Interviewer: A phenylalanine sits near the start of a largely hydrophobic helix in our target, a STAS/SEC14 domain-containing protein from Archangiaceae.

The target is: MITFDDASWPLLTVSFTGKNSSQDFDAYLTRLSEYLQRGDKHAVIIDTQGLSAGPTLEQRQRQVGWVQANLSALRLRSLGTAFVINSPFIRLALNIVYQIQPLPTPYTIVGDLKMARHWALERFQAAGLTLPVMASPRRGSAGAGSE

The starting 80-residue minibinder is: MSLREAIELLRRAAAGVKDDDASYLVRFLANADDPREFLRRLARMARERLEEDERGEGAPLAEDEIAVFRLIVRAYRAVQ

Designer: Every structure and binding effect here is a computed estimate that would need confirming by experiment.

Interviewer: Suppose the binder takes p.Asp21Tyr. The aspartate hydrogen-bonds to target Ser87 and touches Phe89 and Ile90. What happens to binding?

Designer: Predicted binding stays put, so the start remains the current lead. Tyrosine reaches target Ala53 and Gly54, while binder Asp19 takes over the hydrogen bond, perhaps compensating.

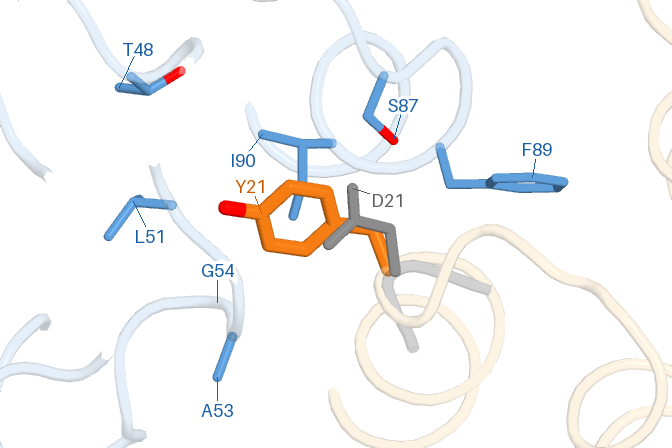
Replacement p.Asp21Tyr, with the old side chain gray, the new orange, and target residues including Ala53, Ser87 and Ile90 blue. Here and below, any dashes link polar atoms that lie close in one sampled model; the discussion ignores those that don't recur across predictions.

Interviewer: What is expected of p.Phe38Trp + p.Leu61Met? The originals touch target Ile96 and Pro88, respectively.

Designer: Binding is likely much impaired, with no reliable placement on the target. Tryptophan may be too bulky, but either replacement could be responsible.

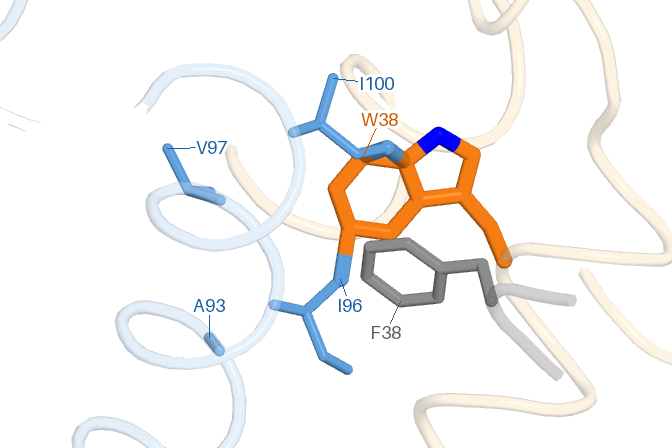
Replacement p.Phe38Trp beside target Ala93, Ile96 and Ile100.

Interviewer: What's the verdict on p.Glu65Leu, where glutamate rests against target Phe89?

Designer: Unfavorable: weaker predicted binding. Leucine adds contact with target Pro88, but binder Leu61 and Phe69 lose theirs, apparently a poor trade.

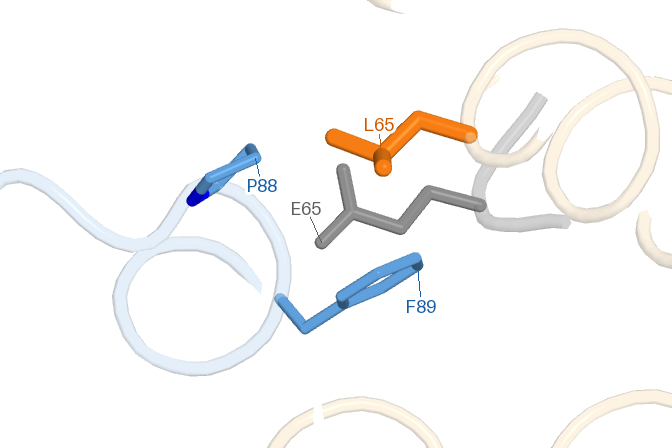
Replacement p.Glu65Leu beside target Pro88 and Phe89.

Interviewer: Binder Asn31 has no steady partner on the target. What happens with p.Asn31Glu?

Designer: Predicted binding increases, and this mutant becomes the current lead. Glutamate touches target Leu57 and forms a salt bridge with Arg60, so a complementary charge probably extends the interface.

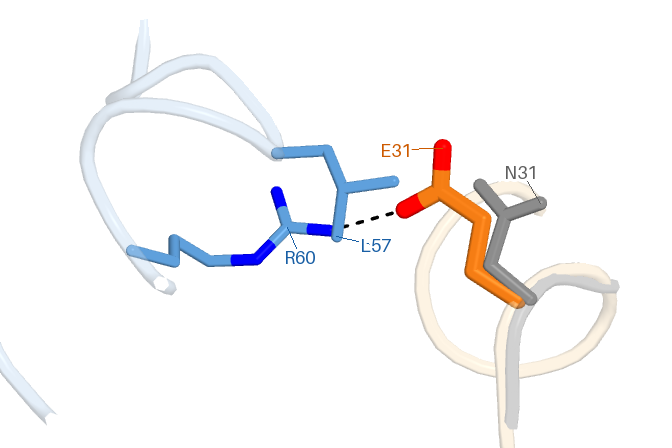
Replacement p.Asn31Glu beside target Leu57 and Arg60.

Interviewer: How should p.Ala22Thr compare? This alanine, in the binder's second helix, meets target Phe89.

Designer: Binding is likely far weaker. Threonine only grazes that ring, and the contacts from binder Glu31 to target Leu57 and binder Phe69 to target Pro88 disappear. The spot may have room only for a small side chain.

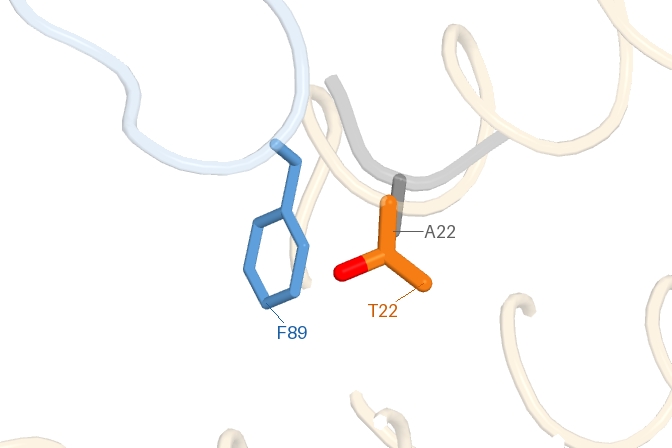
Replacement p.Ala22Thr beside target Phe89.

Interviewer: And the verdict on p.Ala22Met + p.Phe38Tyr, at positions touching target Phe89 and Ile96?

Designer: Strongly unfavorable, as modelled. Both contacts persist, and tyrosine adds a hydrogen bond to the backbone of target Ala93, so the contacts don't explain the drop.

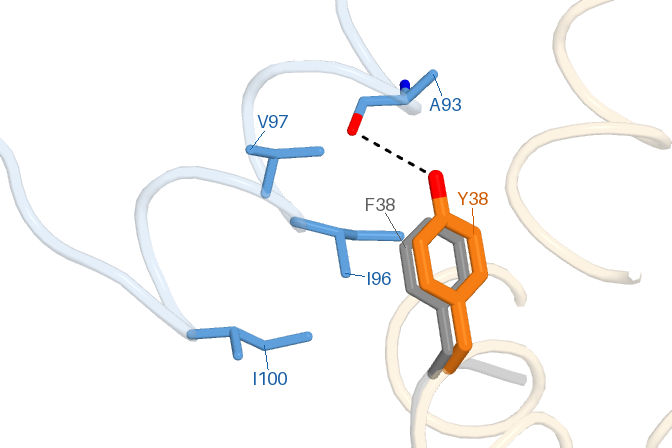
Replacement p.Phe38Tyr beside target Ala93 and Ile96.

Interviewer: Binder Leu42 lies against target Leu92 and Ile96, and binder Phe69 against target Pro88, Phe89 and Leu92. What does p.Leu42Phe + p.Phe69Val do?

Designer: Predicted binding falls sharply, and no dependable complex emerges. Enlarging one side chain while shrinking the other may spoil the fit, even though both stay hydrophobic.

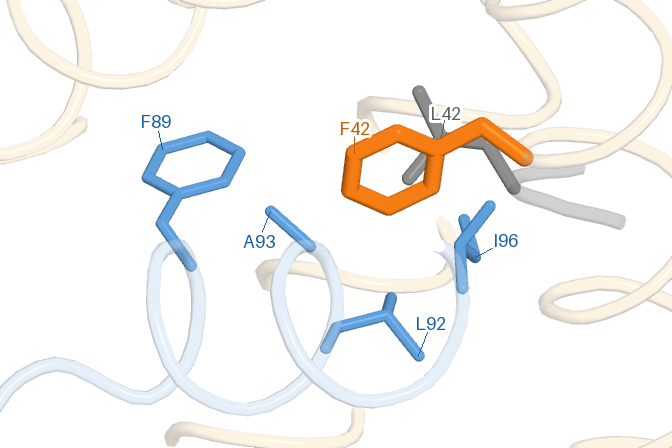
Replacement p.Leu42Phe beside target Phe89, Leu92 and Ile96.

Interviewer: What do you expect from p.Arg41Pro? Arginine touches target Ile96 and Ile100 and hydrogen-bonds to Gln99.

Designer: Binding is likely severely impaired, and the bound arrangement is uncertain. Proline cannot supply that hydrogen bond and probably disrupts the binder's third helix.

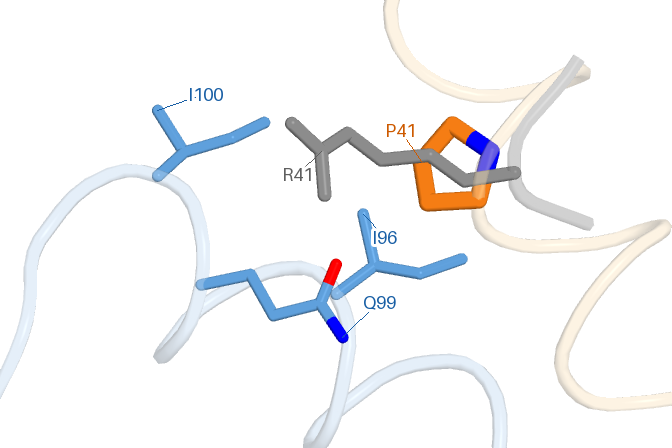
Replacement p.Arg41Pro beside target Ile96, Gln99 and Ile100.

Interviewer: Your verdict on p.Asp21Met + p.Phe38Val, replacing partners of target Ser87 and Ile96?

Designer: Unfavorable: far weaker predicted binding, without a trustworthy pose. Valine may cover target Ile96 poorly, though its effect isn't isolated.

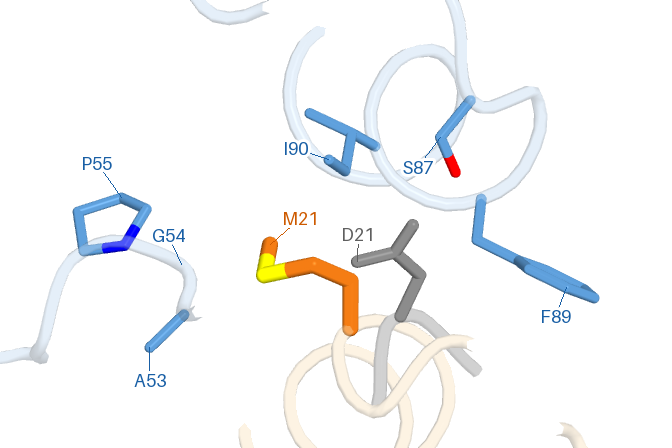
Replacement p.Asp21Met beside target Ser87, Phe89 and Ile90.

Interviewer: Binder Ala46 just brushes target Leu92. What happens with p.Ala46Gln?

Designer: Computed binding decreases greatly. Glutamine makes fuller contact with that leucine, but binder Leu61 and Phe69 lose target Pro88. The longer polar side chain may push its neighbors away.

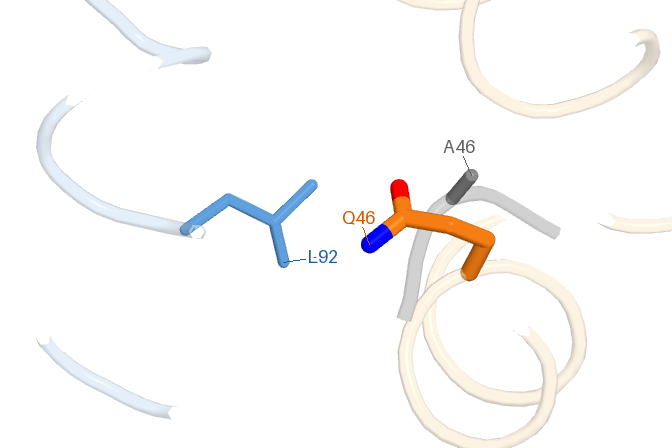
Replacement p.Ala46Gln beside target Leu92.

Interviewer: How does p.Met45Gln compare with the current lead? Methionine covers target Leu92, Asn95 and Ile96.

Designer: Likely comparable, so it isn't kept. Glutamine only skims those residues, while binder Tyr24 gains contacts with target Pro55 and Ile90, possibly offsetting the loss.

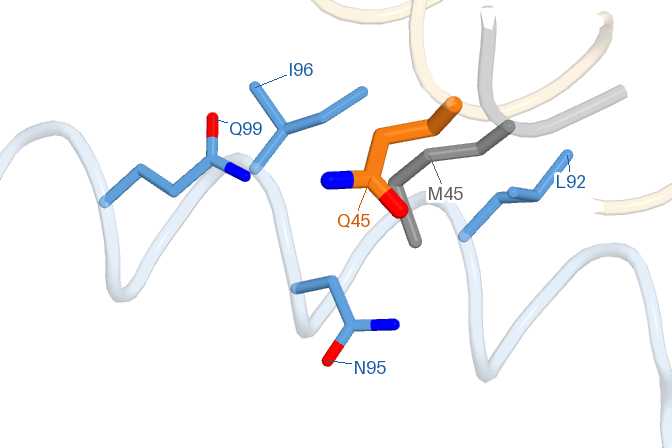
Replacement p.Met45Gln beside target Leu92, Asn95 and Ile96.

Interviewer: What's the verdict on p.Leu25Ile + p.Arg44Thr? Leucine contacts target Phe89 and Ala93, and arginine hardly reaches target Gln99.

Designer: Unfavorable: weaker modelled binding. Isoleucine loses target Ala93, and threonine has no stable partner. Both branch close to the backbone, which may suit these helices less well.

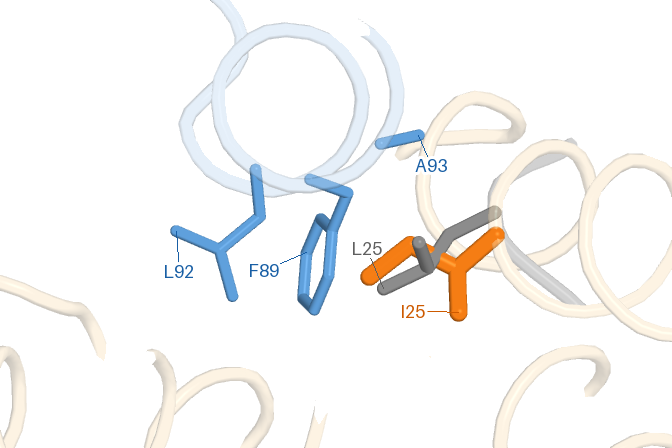
Replacement p.Leu25Ile beside target Phe89, Leu92 and Ala93.

Interviewer: Suppose we take p.Asp20Pro + p.Phe28Val. The aspartate has no steady target contact, while the phenylalanine touches target Arg60, Ala93 and Val97.

Designer: Predicted binding increases, and both replacements join Glu31 in the current lead. Valine loses target Val97, but binder Val17 and Asp19 gain target Phe89, and binder Tyr24 hydrogen-bonds to the backbone of target Pro55. Proline, still without a partner, may stabilize the start of its helix, or valine may allow closer seating. Neither earns the credit alone.

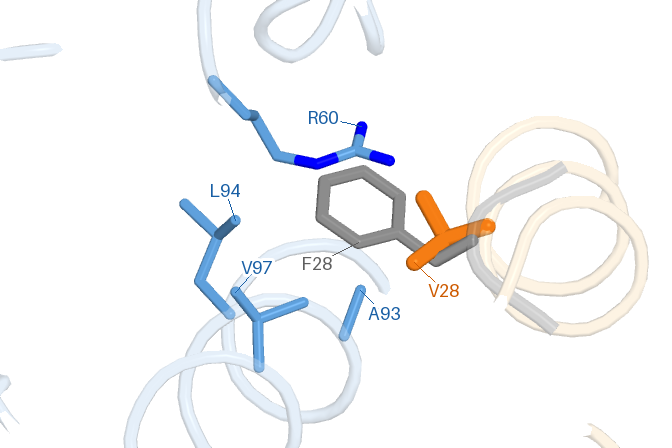
Replacement p.Phe28Val beside target Arg60, Ala93 and Val97.

Interviewer: That valine touches target Arg60 and Ala93. What is expected of p.Val28Glu?

Designer: Binding is likely impaired. Glutamate forms a salt bridge with target Arg60, but binder Tyr24 and Glu31 lose their bonds to it. The new charge seems to compete for an occupied partner.

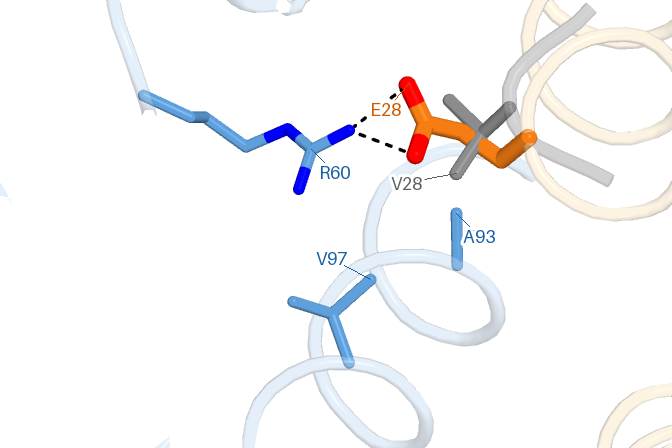
Replacement p.Val28Glu beside target Arg60 and Ala93.

Interviewer: Your verdict on p.Asp21Lys? Aspartate still bonds to target Ser87 and touches Phe89 and Ile90.

Designer: Indifferent: no real predicted change, so aspartate stays. Lysine touches the same residues without the hydrogen bond, suggesting that neither the bond nor the negative charge matters much.

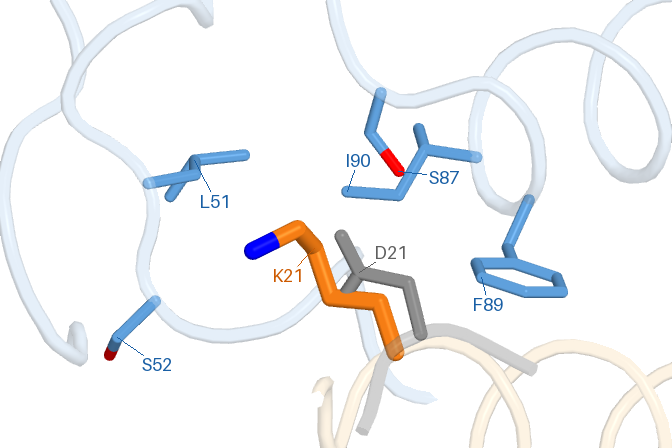
Replacement p.Asp21Lys beside target Ser87, Phe89 and Ile90.

Interviewer: What happens if p.Asp21Gly removes that same side chain?

Designer: Computed binding increases, making this mutant the current lead. Glycine makes only faint contact, but binder Asp19 hydrogen-bonds to target Ser87, and binder Pro20 and Tyr24 reach target Ser52 and Ala53, respectively. Removing bulk probably lets these neighbors settle in.

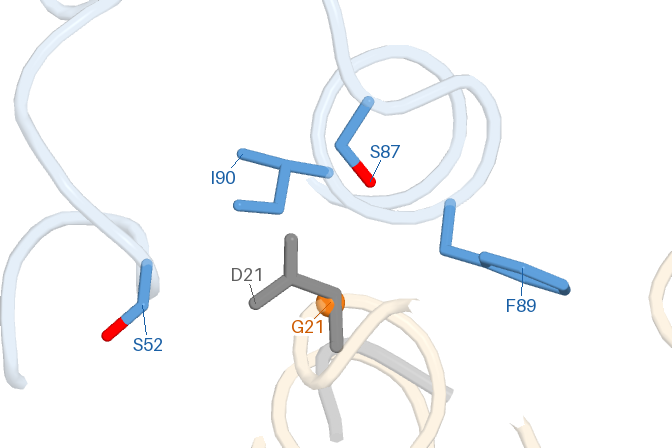
Replacement p.Asp21Gly beside target Ser52, Ser87 and Phe89.

Interviewer: How should p.Tyr24Gln + p.Phe38Trp fare? Tyrosine spans target Ala53, Gly54, Pro55, Ile90 and Ala93, hydrogen-bonding to Arg60 and the Pro55 backbone. Phenylalanine meets target Ile96.

Designer: Binding is likely far weaker. Tryptophan touches target Ala93 and Ile96, but glutamine retains only Ile90. Losing the tyrosine's network plausibly hurts, and tryptophan may contribute too.

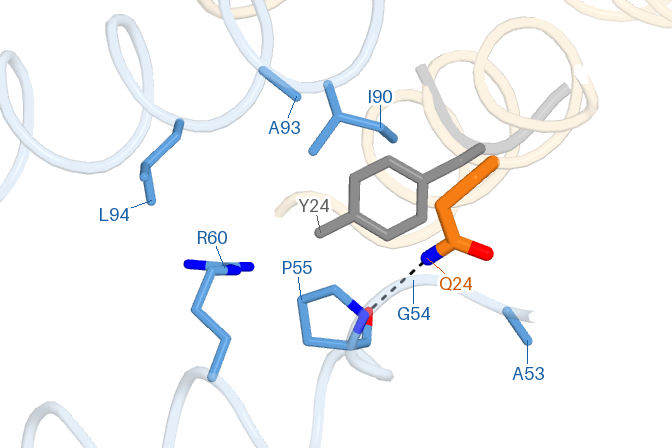
Replacement p.Tyr24Gln beside target Pro55, Arg60 and Ile90.

Interviewer: And the verdict on p.Tyr24Phe, which removes only that tyrosine's hydroxyl?

Designer: Unfavorable: weaker predicted binding. The ring keeps most of its contacts, but loses target Ala53 and the hydrogen bonds, suggesting that the hydroxyl helps anchor it.

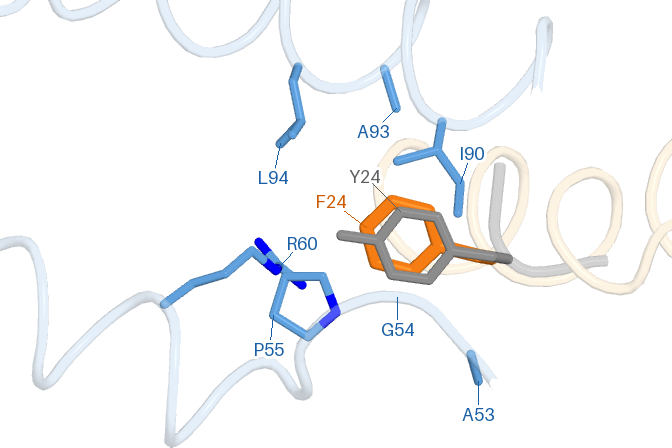
Replacement p.Tyr24Phe beside target Ala53, Pro55 and Arg60.

Interviewer: Which design comes out best overall?

Designer: The one carrying p.Asp20Pro + p.Asp21Gly + p.Phe28Val + p.Asn31Glu. It is predicted to bind far better than the start, with a confidently modelled interface.

Its sequence is: MSLREAIELLRRAAAGVKDPGASYLVRVLAEADDPREFLRRLARMARERLEEDERGEGAPLAEDEIAVFRLIVRAYRAVQ

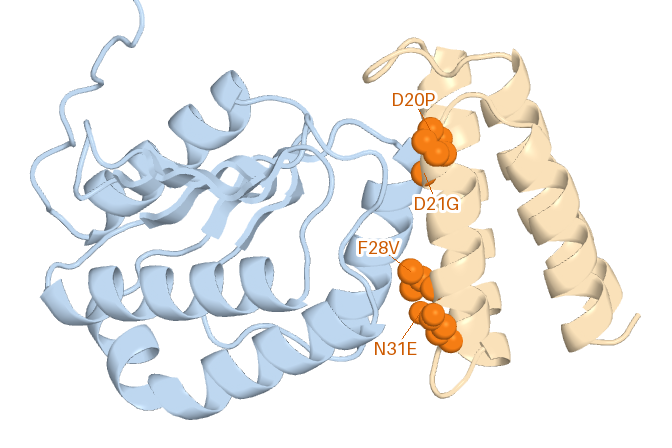
The whole final complex, with the target pale blue, the binder pale orange, and side chains differing from the start as orange spheres.

Interviewer: So what does this target want from a binder?

Designer: The predictions favor closely fitted, mostly hydrophobic cover for its helix. Binder Ala22, Leu25, Glu65, Val68 and Phe69 surround target Phe89, while binder Phe38, Arg41, Leu42 and Met45 cover the stretch from target Leu92 to Ile100. Glutamine appears tolerable at binder position 45.

Toward target Pro55 and Arg60, they favor a binder with a hydroxyl-bearing ring at 24 and glutamate at 31, although that glutamate's salt bridge isn't a steady feature of the final model. They also favor glycine at 21, and proline at 20 together with valine at 28.

They argue against enlarging the binder's alanines at 22 and 46, and against proline at 41, leucine at 65 or a competing acid at 28. Keeping binder Phe38 looks prudent, though it is only ever replaced alongside another residue.